Designing a nanobody against a DUF86 domain-containing protein

How can a binder cover greasy side chains without stranding the charged groups beside them? This site on a DUF86 domain-containing protein from Reyranella sp. poses that problem, mixing nonpolar and charged residues across helices, loops and a short strand.

Target sequence: MRRSRSIDLLQDILDFIDRIEAWSPNAAVRDSDVDEKTLYAVLHALQHIGEAISRLPKDVTDLAPEIPWARIRAMRNLIAHDYAGVDATIVWKTVRERLPELRISVMSMIDRLGQD

Starting nanobody: QVQLVESGGGLVQPGGSLRLSCAASGSDVEDLVVGWYRQAPGEQRESVASMAPLGITVYADSVKGRFTISRDNAKNTVALQMNSLKPEDTAVYYCHALLDDGKGKTDYWGQGTQVTVSS

Predicted structure:
Amino acid sequence: MRRSRSIDLLQDILDFIDRIEAWSPNAAVRDSDVDEKTLYAVLHALQHIGEAISRLPKDVTDLAPEIPWARIRAMRNLIAHDYAGVDATIVWKTVRERLPELRISVMSMIDRLGQD
Amino acid sequence: QVQLVESGGGLVQPGGSLRLSCAASGSDVEDLVVGWYRQAPGEQRESVASMAPLGITVYADSVKGRFTISRDNAKNTVALQMNSLKPEDTAVYYCHALLDDGKGKTDYWGQGTQVTVSS
Repeated sequence: MRRSRSIDLLQDILDFIDRIEAWSPNAAVRDSDVDEKTLYAVLHALQHIGEAISRLPKDVTDLAPEIPWARIRAMRNLIAHDYAGVDATIVWKTVRERLPELRISVMSMIDRLGQD
Repeated sequence: QVQLVESGGGLVQPGGSLRLSCAASGSDVEDLVVGWYRQAPGEQRESVASMAPLGITVYADSVKGRFTISRDNAKNTVALQMNSLKPEDTAVYYCHALLDDGKGKTDYWGQGTQVTVSS
């Protein structure tokens, strides 16, 4: 396993989470408060998060079995296929509820990989 | 191995409604991209509606506002509610699932159910 490559991918995930949170602060509580350009930027960032996740080796993703890796891959696959059809309400719910949990787990994974 | 079995097709008048159901086994529908495709005679199979985890959905332009995809995680089923049906909706409807296990993507298909819209 290449630890430094995996840390770079995990850092990329954190960077995209930071971008999403900067673009869509508390206004993301309701989809009517966010314009279409911001929605598409968030979808783009979510797609990049999913791509980075798909490149992580299994021994790295096994460090955090609490993360629903398969569901994140499925979400990325659908978003990559058709941005225009995506329900904005569900996107904002995902951002509010799932990204904080993902951030915590990814930070823990980086720490564990860095201790050797 | 994912297995998909469709039901609910039939003959209906224009403006009518049908509800298709797809029973899945071998994997949980909440972990997959699931959806519906259709194929009319002499035509290519086309995507109608798809759903990813957490309810993210995509619809073909021709069915937006008339069709609704949903899933029931407890029954492990996917449904397509079809309202305001038109003769152009006549086709065999196929349930579809995409499994991405991190190493590859596999498409699974049901055998199809006929929907006929005619006066």

All structures and outcomes here are computed, and none has been checked by experiment. Residues are numbered sequentially along each chain, not by an antibody scheme. Each round mutates the current lead, initially the starting nanobody, which has no reliably predicted pose.

1. Q: What does V58N do in the binder's CDR2? A: It is predicted to be deleterious and is dropped. A polar amide replaces a nonpolar branch, but neither version docks convincingly, so contacts cannot explain the result.

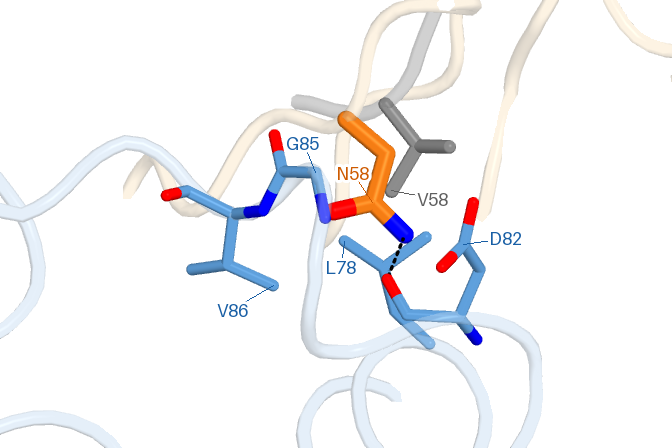
V58N, with the old side chain gray, the new one orange, and target L78, D82, G85 and V86 blue. These views use one predicted model apiece and draw its polar contacts as dashes; a bond that most other predictions lack is treated as absent in the text.

2. Q: How do P53Y and V58I, both in CDR2, fare together? A: The pair is predicted to be neutral and is not kept. Both side chains grow, yet the pose remains uncertain.

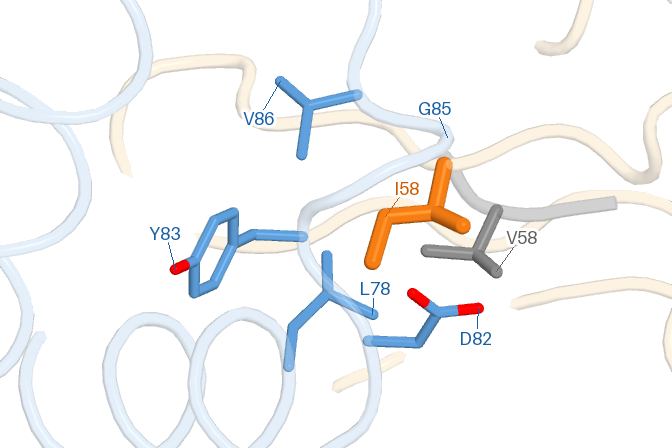
V58I with target L78, D82, Y83, G85 and V86.

3. Q: What follows from D31E in CDR1 with G55L in CDR2? A: The design comes out behind in the prediction. An acid lengthens and a flexible glycine gains bulk, but no trustworthy pose shows which matters.

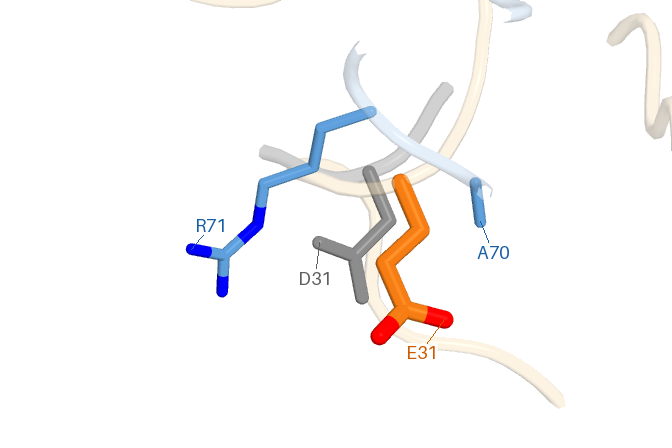
D31E with target A70 and R71.

4. Q: What if V58I accompanies D100N in CDR3? A: This is expected to reduce affinity. The pair adds a carbon and removes a negative charge, with no dependable contacts to interpret.

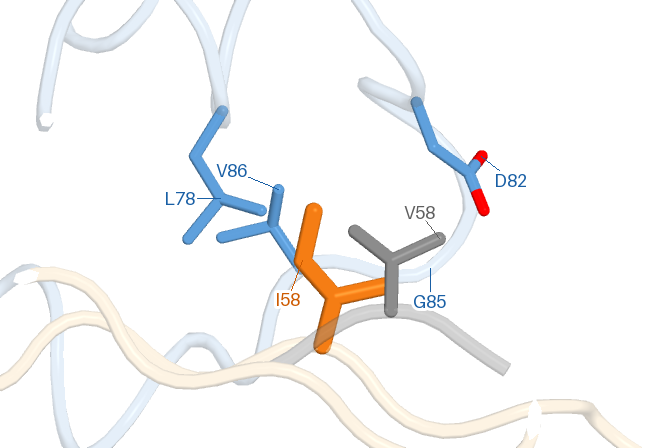
V58I with target L78, D82, G85 and V86.

5. Q: What about V33L in CDR1 with L54I in CDR2? A: The prediction is deleterious, so the starting nanobody remains the current lead. Both mutations reshape nonpolar side chains, but the unresolved pose offers no explanation.

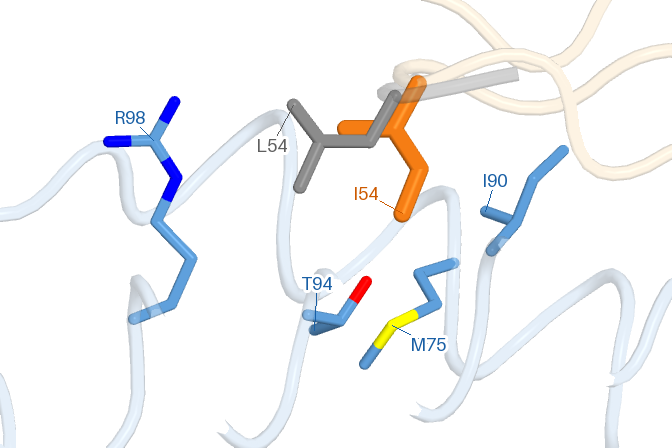
L54I with target M75, I90, T94 and R98.

6. Q: What does L54A do alone? A: It is predicted to be highly beneficial and gives the new current lead. A credible pose emerges, with binder A54 just grazing target M75 and T94. Leucine may have been too bulky for this arrangement.

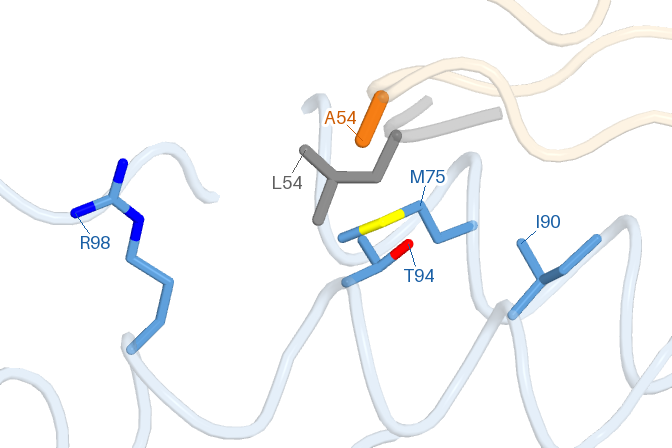
L54A with target M75, I90, T94 and R98.

7. Q: How does Y59R in CDR2 fare? A: It comes out far behind in the prediction. Tyrosine has no consistent contact, whereas arginine makes a backbone hydrogen bond to target G85. Binder I56 gains packing on target I90 and T94, and binder T57 a backbone bond to target D87. However, binder D31 and P53 lose target A70 and M75, respectively, which may outweigh those gains.

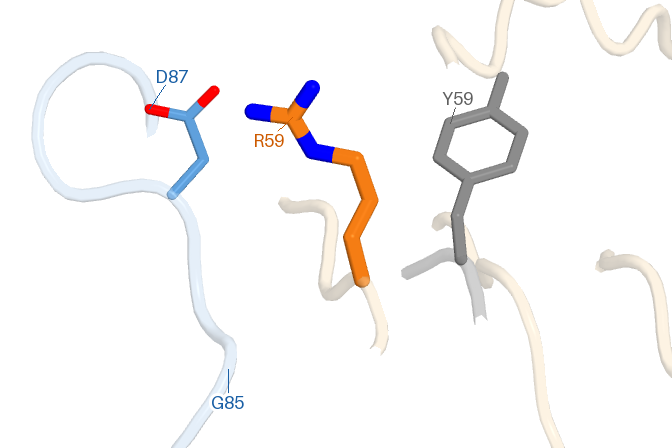
Y59R with target G85 and D87.

8. Q: What is the effect of K105Y in CDR3? A: It is predicted to be severely damaging. Despite nearby positive charge on target R76, the lysine packs against and hydrogen-bonds to target N77. Tyrosine leaves no reliable pose, perhaps because its rigid ring cannot reproduce that fit.

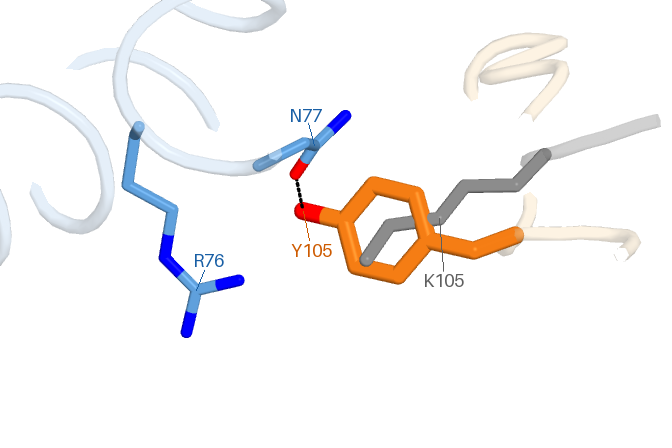
K105Y with target R76 and N77.

9. Q: What do P53Y and V58I do now that the binder carries A54? A: They are expected to reduce affinity sharply. Beforehand, binder P53 rests against target R71, A74 and M75, and binder V58 against target L78, D82, G85 and V86. Afterwards the pose is uncertain, suggesting that this arrangement cannot accommodate the combined bulk.

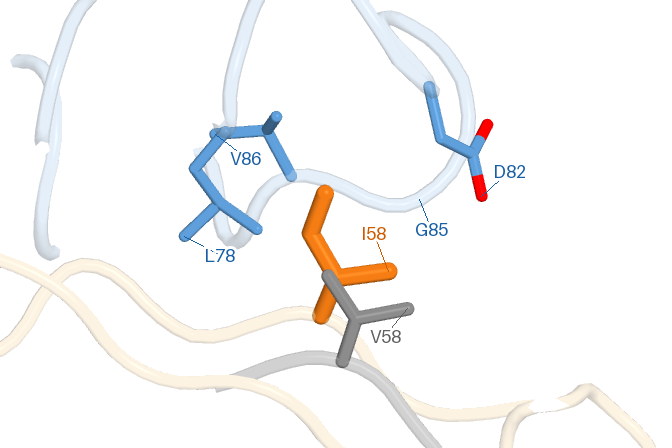
V58I with target L78, D82, G85 and V86.

10. Q: What happens with P53D and K105L? A: The pair falls far behind in the prediction. Binder D53 trades proline's packing for a salt bridge to target R98, while binder L105 only brushes target N77 and loses the hydrogen bond. The new charge pair apparently cannot repay these losses.

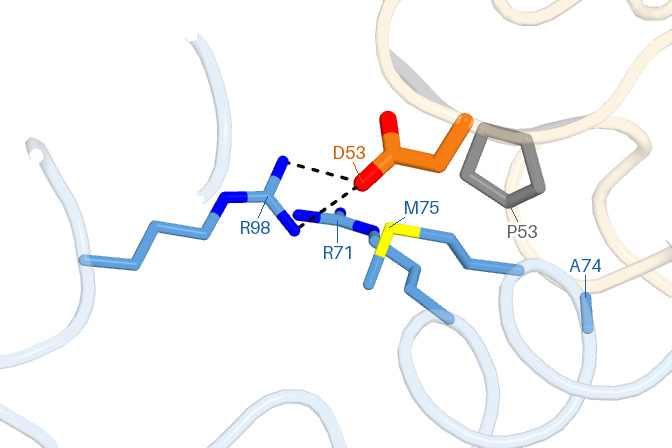
P53D with target R71, A74, M75 and R98.

11. Q: How does P53Y combine with Y59R? A: The combination is predicted to be advantageous and becomes the current lead. The pose shifts, and binder Y53 lies against target P68, R71, I72 and R98. Binder R59, replacing an unengaged tyrosine, makes a backbone hydrogen bond and a salt bridge with target D87. Binder I56 also gains target L43 and L78. Since Y59R alone is predicted to be damaging, its value seems to depend on the accompanying mutation and pose.

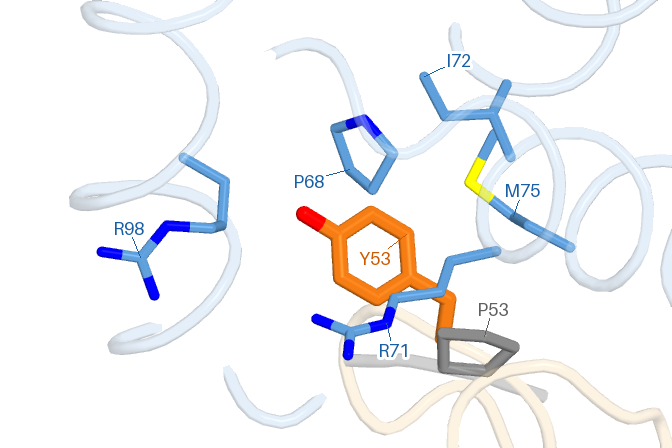
P53Y, with the old binder laid onto the new pose, beside target P68, R71, I72, M75 and R98.

12. Q: What comes of A54L with L99R in CDR3? A: They are expected to enhance affinity, and both are kept. Where alanine makes only glancing contact, binder L54 nestles against target L46, M75, T94, V95 and R98, with a backbone hydrogen bond to target V91. Neither residue at binder position 99 engages the target consistently. The shifted pose plausibly makes room for leucine, although the two mutations' effects are not separated.

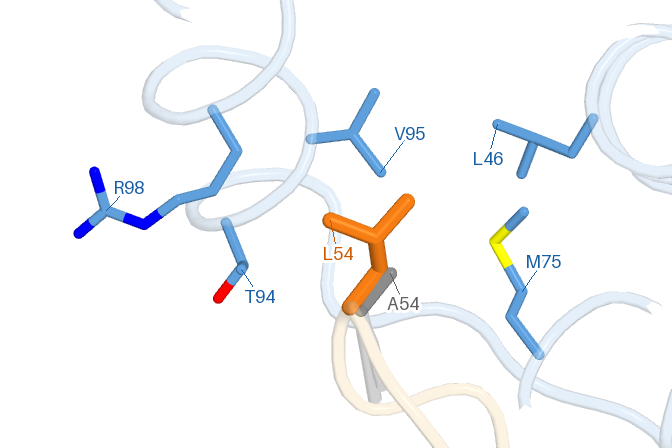
A54L with target L46, M75, T94, V95 and R98.

13. Q: What about V33Y in CDR1 with G102R in CDR3? A: The pair is predicted to be strongly deleterious. In the current lead, binder V33 sits against target A74 and L78, and binder G102 skims target R73. The mutant cannot be placed reliably. Crowding by the ring or repulsion between arginines could be responsible.

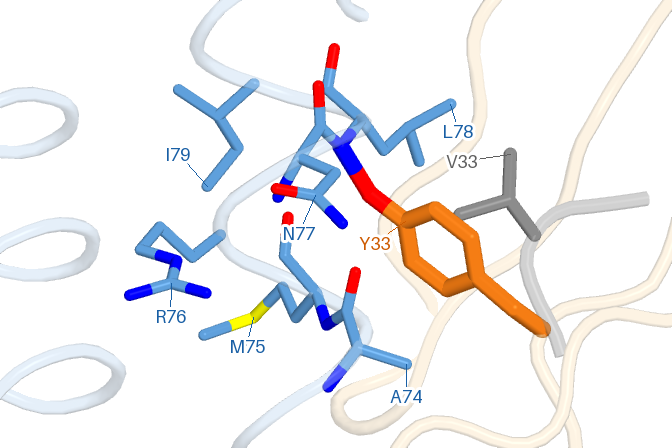
V33Y with target A74, M75, R76, N77, L78 and I79.

14. Q: How does V58I fare alongside K103V in CDR3? A: This design comes out ahead in the prediction and becomes the current lead. Binder I58 retains valine's contacts with target L78, V86 and A88 and adds Y83, while binder Y53 regains target R98, lost in round 12. Binder position 103 has no lasting contact either way. Isoleucine may fill this pose better, but it is never tested alone, and its earlier pairings bring no gain.

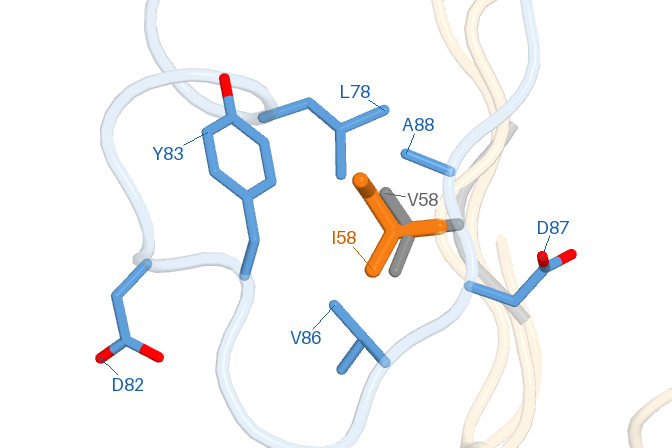
V58I with target L78, D82, Y83, V86, D87 and A88.

15. Q: What does R59Y do at this stage? A: A large loss of affinity is expected. The backbone hydrogen bond to target D87 survives, but the salt bridge disappears. Binder Y53, I58 and D61 also lose interactions with target R98, Y83 and G85, respectively. The charge pair probably helps hold this pose together.

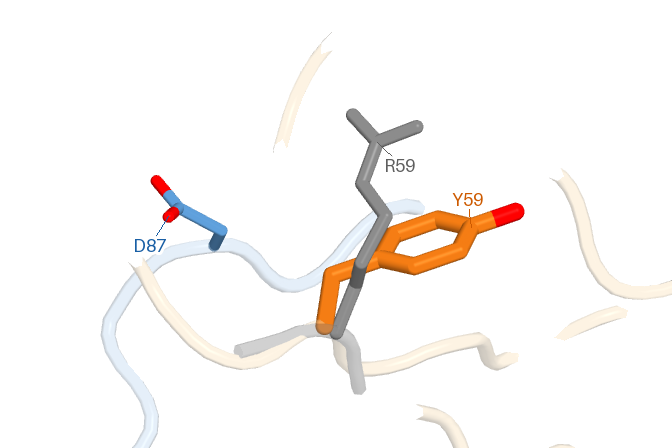
R59Y with target D87.

16. Q: What if Y53F accompanies R59Y? A: The result is predicted to be very damaging and is discarded. The binder loses its salt bridge to target D87, and the ring contacting target P68, R71, I72, M75 and R98 loses its hydroxyl. No convincing pose remains. Because R59Y is costly alone, the hydroxyl's role stays unclear.

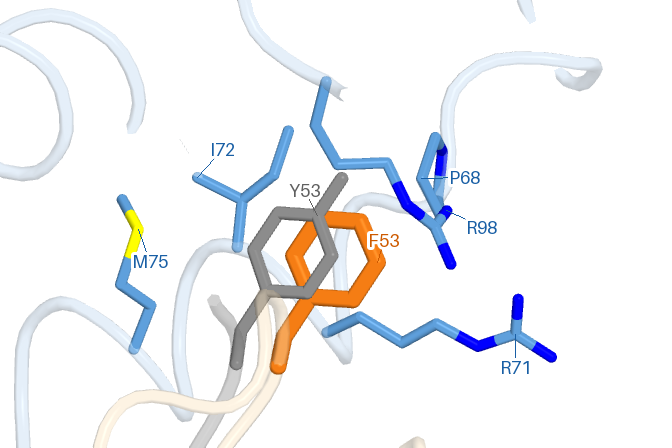
Y53F with target P68, R71, I72, M75 and R98.

The best design overall comes from round 14 and finishes far ahead of the start in the prediction, with a confidently modelled interface. It carries P53Y, V58I, Y59R, L99R and K103V, with L54 restored.

Final nanobody: QVQLVESGGGLVQPGGSLRLSCAASGSDVEDLVVGWYRQAPGEQRESVASMAYLGITIRADSVKGRFTISRDNAKNTVALQMNSLKPEDTAVYYCHALRDDGVGKTDYWGQGTQVTVSS

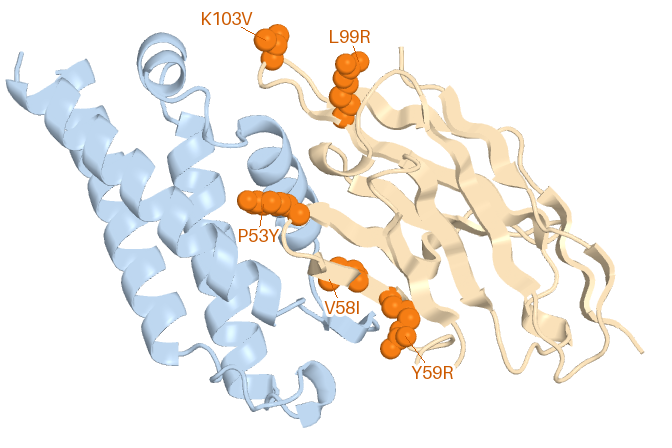
The final complex, with the target pale blue, the binder pale orange, and side chains that differ from the start as orange spheres.

For this target, the predictions favor an interface centered on CDR2. The binder presents tyrosine at 53 and aliphatic side chains at 54, 56 and 58 to the nonpolar surface around target M75 and L78. Binder T57, R59 and D61 form backbone hydrogen bonds with target T89, D87 and G85, while binder R59 and framework K64 offer positive charge to target D87.

Around this core, the favored design uses acids to meet arginines: binder E30 and D31 pair with target R71, and binder D100 with target R73. It also keeps a compact V33 and a K105 that hydrogen-bonds to target N77.

The predictions argue against tyrosine at binder position 105, asparagine at 58, giving up the salt bridge at 59 and, less certainly, extra bulk at 33. Above all, they favor side chains matched to the pose, since L54 and R59 each hurt in one setting yet belong to the best predicted design.